Biochemist: The target is a DUF4440 domain-containing protein from Pseudomonas, with this sequence: MKISKACLEPVIHALEASLLERKTRLDRDMLTRLLAQDFVEFGAEGIAWNRSQTIDALLVQDFVQRQITDFQIRILSEKVVLATYRCTVDSPSGTRDSLRSSIWRRLGVDWQMAFHQGTTRAAEI

The starting antibody Fv, with its heavy chain (HC) and light chain (LC) each numbered sequentially, is: VH: QVQLVQSGAEVKKPGASVKVSCKAFGYTSNIYAIHWVRQAPGQGLEWVGWIIMVDGDTNYAQKFQGRVTMTRDTSISTAYMELSRLRSDDTAVYYCARMELGTPLIDIWGQGTMVTVSS VL: DIQMTQSPSSVSASVGDRVTIACRASESISYNLNWYQQRPGKAPQLLIYAASSLHSGVPSRFSGSGSGTDFTLTINSLQPEDFATYYCQQDKSDPLTFGGGTKLEIK

Predicted starting complex, target first:
């Protein structure tokens, strides 16, 4: 039976959302479970991070509430999913938007993020 | 609203095999694992392994490697556990239980299947 | 393999009592600890997940606490239906492992 997009999308959406929660972002064990061993992130400033660098940075970073909108997936294979969405951050200086993409890969009973990239949008006039 | 219904009790002789079924009822996706957990009379819970319904991937506890085979038939939402070369200490109730992928919670259990191994 | 040790193995208590059950992991499992209730002749039922989160439909007299290696299940104001066996279980890594159980009996 092929994986249904409608069935899988809420699962992947919840995983992306969990990475934005304070509890997850302060917990090395949770982050290690959610990120693949070969994880790579291309940051908005054009810097690449691996799993350990990303986890270390998150553990010392101040928490900022983020919102996911326009979430969609494309099933690339039985065990590989592309997620795309808009991410917004509210701050005293205004709302910042970015477009995000992630590759999620299934390993056993776990889904792990193997790749993440954000493209920052310019602030509105 | 999801229910797991298991096949009926089995009585087997040492050396035989047993195959227990676990059918899912209610609306469900295939994005879940079925765990198998057994309980010998008067004893605690012991994990046997899991099967992923969507693709049939499995993982077995080392104790059961070589004796257990887990399969599934997605067309009828049914998982199976087969245990071979039975011995008297395999006498137990065998439970199937569901874990939705993405949230590692085992939240729905079957009613259990008693397997008795006696000569 | 991560070993889970429960104590006590049994406890006698009366309706209305407060009962505490301990669970210890052989290595850190962070918050990856679940609690199950099993009534005689029935399948286990999930009570608490992620160490402290109450599963849907579980009465608020049940609570869980702890992280790392030491965890506690507490039942406040014990009810007749709470006389059962309780198991902790880790889900940090395969093989999934259960504590030996704590049988709660009416005094």

Structural biologist: Every structure and binding outcome here is computed, and none is measured.

Biochemist: Is this binder improved by LC K92S?

Structural biologist: It appears not; predicted binding is far worse. LC K92, in CDR-L3, only grazes target R33, and the serine variant cannot be placed reliably. The lysine's charge or reach may matter, but so slight a contact doesn't explain so large a loss.

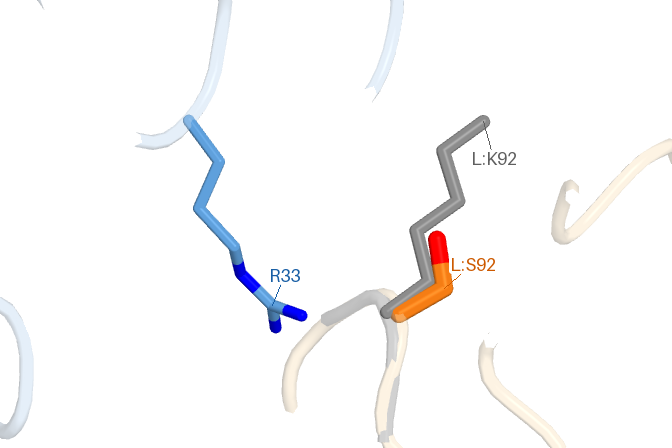
LC K92S is shown near target R33, with the variant laid onto the earlier pose, the old side chain gray, the new one orange and the target residue blue. Here and below, any dashes link polar atoms that lie close in one sampled model; the text goes by what most predictions agree on, which may be fewer bonds.

Biochemist: Where does LC N32Y stand relative to the incumbent, our best design so far?

Structural biologist: About level with it in the predictions. In CDR-L1, the asparagine hydrogen-bonds to target R33, whereas the tyrosine rests against target M30 and R33. HC T74 also picks up a contact with target M1. The added packing may just offset the lost hydrogen bond, and the starting design stays.

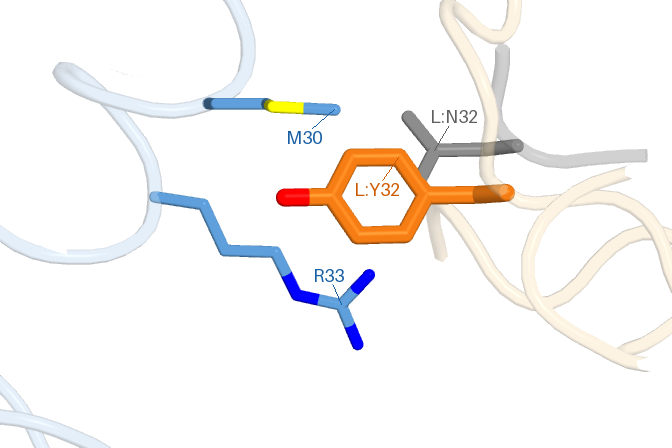
LC N32Y is shown with target M30 and R33.

Biochemist: Is HC I31T an improvement over the incumbent?

Structural biologist: No, it's a predicted step backward. The isoleucine, in CDR-H1, nestles against two hydrophobic target residues, I3 and L8. Threonine is smaller and more polar, so it may cover them less well in this design, though there is no dependable pose to check.

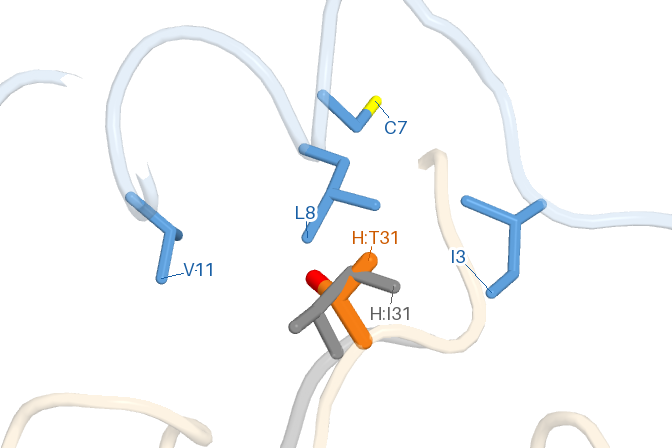
HC I31T is shown with target I3, C7, L8 and V11.

Biochemist: Should HC I31T together with HC M99K be considered a downgrade?

Structural biologist: Yes, a downgrade as modelled. Besides altering the contact with target I3 and L8, this replaces a CDR-H3 methionine that lies against target V109 with a charged residue. The new arrangement is uncertain. Since HC I31T also loses alone, the lysine's own effect is unclear.

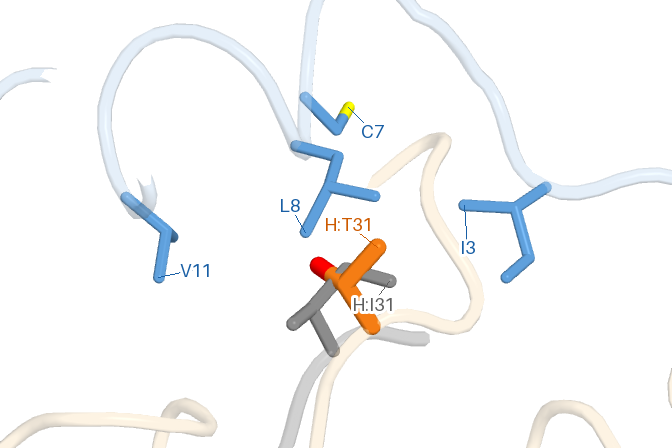
HC I31T, from the pair with HC M99K, is shown with target I3, C7, L8 and V11.

Biochemist: Does HC G102K improve binding, or is it a liability?

Structural biologist: It's predicted to be a liability. This CDR-H3 glycine brushes target V11, L15, V109 and W111. A long, charged side chain probably fits poorly among those hydrophobic neighbours, or the loop may need glycine's flexibility. The variant yields no trustworthy pose to settle which.

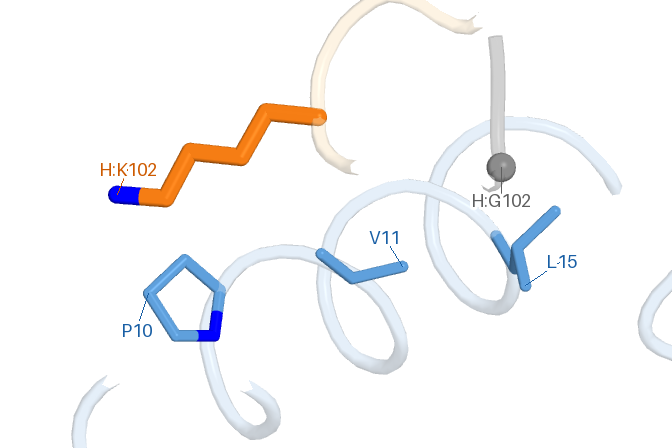
HC G102K, laid onto the earlier pose, is shown with target P10, V11 and L15.

Biochemist: What's the binding outcome of HC L101W with LC K92Y?

Structural biologist: A predicted reduction. HC L101, in CDR-H3, sits against target V109, while LC K92 lightly touches target R33. Both become bulky aromatics, and the binder's placement turns uncertain. Crowding or the lost charge could be responsible, but this round doesn't separate the two mutations.

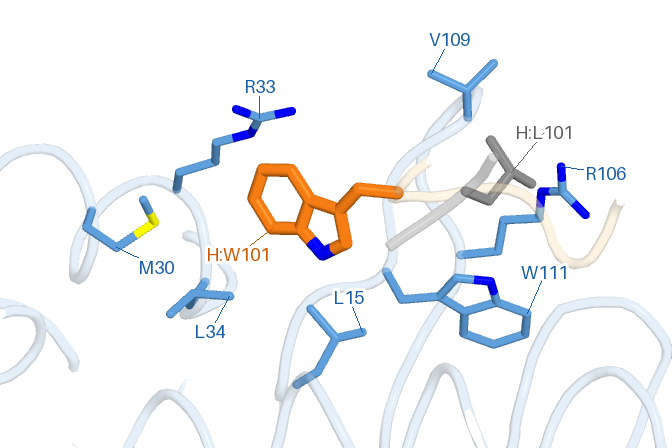
HC L101W is shown with target residues including L15, M30, R33, V109 and W111.

Biochemist: Is the binder improved by HC M99W?

Structural biologist: It appears not; computed binding falls sharply. The flexible methionine fits against target V109, and a broad, rigid indole may be too much for that space. That remains an inference, because no convincing pose emerges with tryptophan.

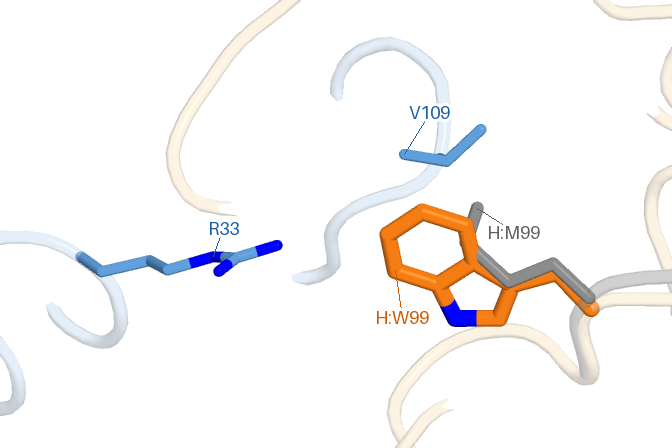
HC M99W is shown with target R33 and V109.

Biochemist: Where does HC D57Q stand against the incumbent?

Structural biologist: Behind it, by prediction. The aspartate, in CDR-H2, forms salt bridges with target K79 and R106. Glutamine is polar but neutral, so it would give up that attraction to the basic patch. Its own contacts can't be assigned with confidence.

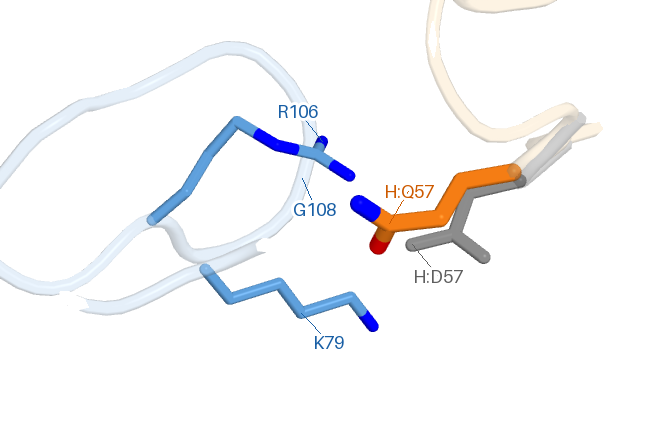
HC D57Q, laid onto the earlier pose, is shown with target K79, R106 and G108.

Biochemist: Is HC D57Y an improvement?

Structural biologist: No, it's predicted to be on par. The binder adopts a different pose, with the tyrosine against target H13 in place of the aspartate's salt bridges to target K79 and R106. The tie therefore doesn't show that tyrosine suits the basic patch. The starting design remains the incumbent.

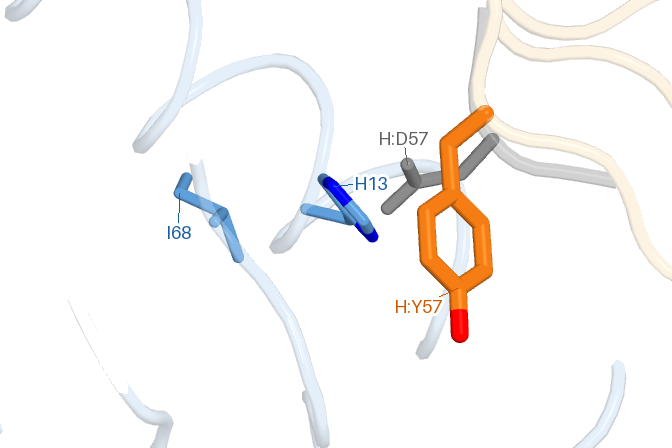
HC D57Y is shown with target H13 and I68, with the old binder laid onto the new pose.

Biochemist: Is HC I31T combined with HC D57E a downgrade?

Structural biologist: No, a predicted upgrade, and both mutations carry forward. HC T31 keeps the contact with target I3 but loses target L8. HC E57 preserves the salt bridges to target K79 and R106, and HC G102 gains a hydrogen bond from its backbone to that of target V109. Since the threonine loses alone, the glutamate is the likely source of the gain. Its extra methylene may let the loops settle better while keeping the charge.

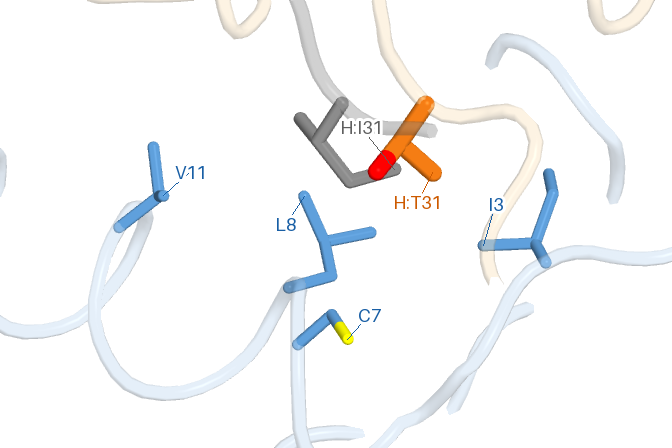
HC I31T, from the pair with HC D57E, is shown with target I3, C7, L8 and V11.

Biochemist: Does HC M99R help binding, or is it a liability?

Structural biologist: It improves predicted binding greatly and joins the incumbent. Like methionine, arginine lies against target V109, though it brings a positive charge close to target R33. Meanwhile, LC D91 gains a salt bridge with that same target arginine. A long, flexible side chain may fit where tryptophan struggles, and the new bridge may outweigh the repulsion, but the contacts only partly explain the gain.

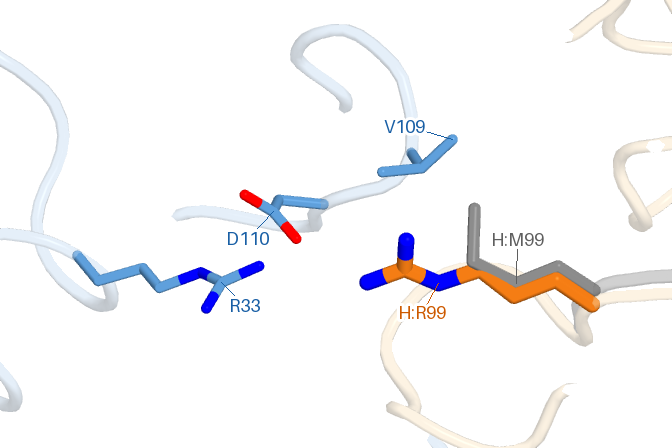
HC M99R is shown with target R33, V109 and D110.

Biochemist: What's the outcome of LC Y31N?

Structural biologist: A reduction in modelled binding. This CDR-L1 tyrosine spans target K23 and M30, whereas asparagine reaches only the methionine. HC V54 also loses its contact with target I3. HC R99 gains a salt bridge to target D110, apparently too little to make up for the lost packing.

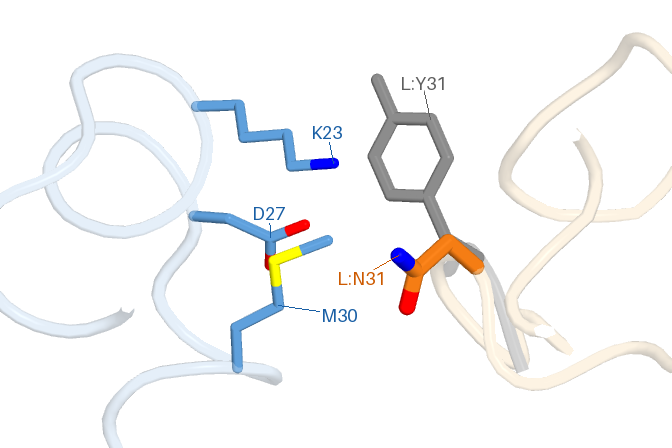
LC Y31N is shown with target K23, D27 and M30.

Biochemist: Is the binder improved by pairing HC T28N with LC Y31N?

Structural biologist: It appears not; predicted binding worsens. HC T28, in CDR-H1, skims target S4 and C7, and asparagine there skims only the cysteine. The LC mutation again gives up target K23 while keeping target M30, and HC N30 loses its backbone hydrogen bond with target K2. LC Y31N is unfavorable alone, so HC T28N can't be singled out for blame.

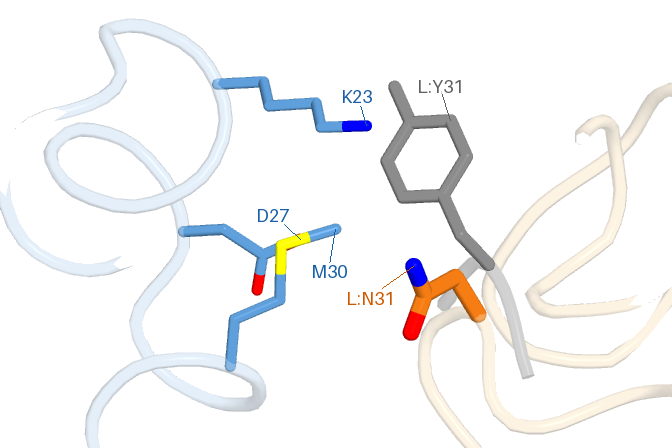
LC Y31N, from the pair with HC T28N, is shown with target K23, D27 and M30.

Biochemist: Where does HC I52T stand relative to the incumbent?

Structural biologist: The predictions put it behind. The CDR-H2 isoleucine presses against target R106 and G108, while threonine makes only glancing contact with those two and target V109. The larger nonpolar side chain probably fills this space better. The salt bridge from HC R99 to target D110 appears here too, again without rescuing the variant.

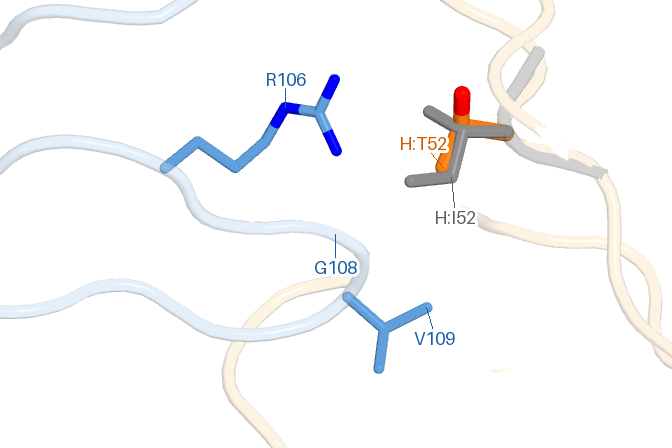
HC I52T is shown with target R106, G108 and V109.

Biochemist: Is the reversion HC E57D an improvement?

Structural biologist: No, it's a computed step backward. In the incumbent, glutamate forms a salt bridge with target R106 alone, while aspartate pairs with both target K79 and R106. This round isolates the preference for glutamate, which the salt bridges alone don't explain. Its longer reach may allow better geometry.

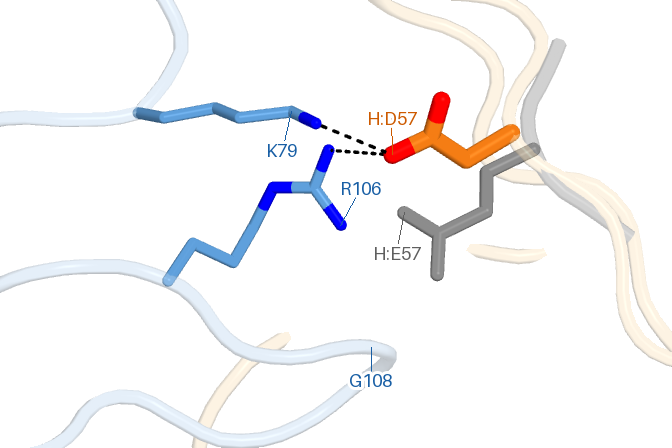
HC E57D is shown with target K79, R106 and G108.

Biochemist: Should LC N32Y, made on the present incumbent, be considered a downgrade?

Structural biologist: No, it's a predicted upgrade, and it is kept. Once more, a hydrogen bond to target R33 gives way to packing against target M30 and R33, both good partners for an aromatic ring. The same exchange is neutral in the starting design, so its value seems to depend on the HC mutations, perhaps because HC R99 alters the surroundings of target R33.

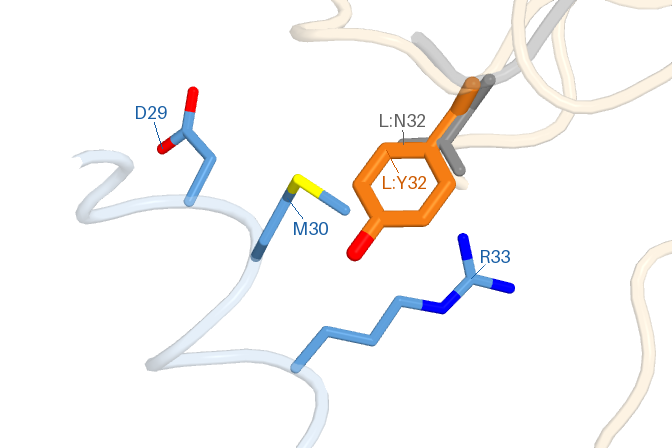
LC N32Y is shown with target D29, M30 and R33.

Biochemist: Which design comes out best overall?

Structural biologist: The one carrying HC I31T, HC D57E, HC M99R and LC N32Y. It is predicted to bind far better than the start, and its interface is modelled with confidence. Its sequence is: VH: QVQLVQSGAEVKKPGASVKVSCKAFGYTSNTYAIHWVRQAPGQGLEWVGWIIMVDGETNYAQKFQGRVTMTRDTSISTAYMELSRLRSDDTAVYYCARRELGTPLIDIWGQGTMVTVSS VL: DIQMTQSPSSVSASVGDRVTIACRASESISYYLNWYQQRPGKAPQLLIYAASSLHSGVPSRFSGSGSGTDFTLTINSLQPEDFATYYCQQDKSDPLTFGGGTKLEIK

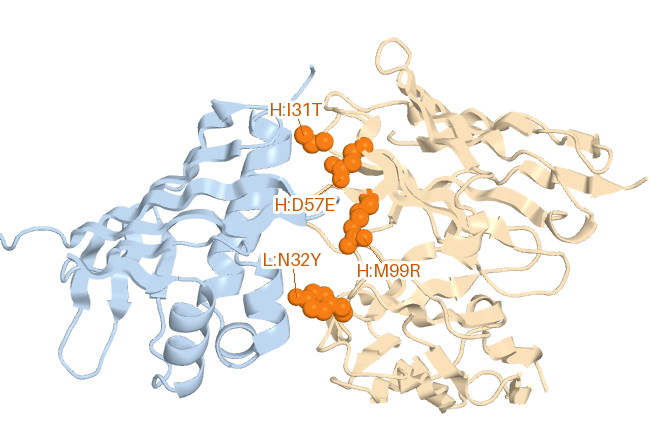
The whole final complex is shown with the target pale blue, the binder pale orange and the side chains that differ from the start as orange spheres.

Biochemist: What does this target want from a binder?

Structural biologist: The predictions favor close packing around target R106, G108 and V109, supplied by HC W50, I52, R99 and L101, with a backbone hydrogen bond from HC G102. They prefer arginine to methionine at HC 99, a sizeable hydrophobic residue at HC 52 and glycine at HC 102. Acidic residues at HC 55 and 57 meet target K79 and R106, with glutamate preferred at HC 57. HC S29, N30 and T31 hold the target's N-terminal stretch, although the threonine shows no benefit of its own.

On the light chain, they favor tyrosine at LC 31 and, with the HC mutations present, at LC 32, covering target K23, M30 and R33. Polar contacts surround these rings in the final model: LC S30 with target D27, LC D91 with target R33, and a salt bridge from LC K92 to target D29, which may explain why serine fares so poorly there.

They disfavor tryptophan at HC 99, lysine at HC 102, glutamine at HC 57, smaller polar residues at HC 52 or LC 31, and loss of the lysine at LC 92. An extra salt bridge is no guarantee of better predicted binding, especially when it comes at the cost of packing.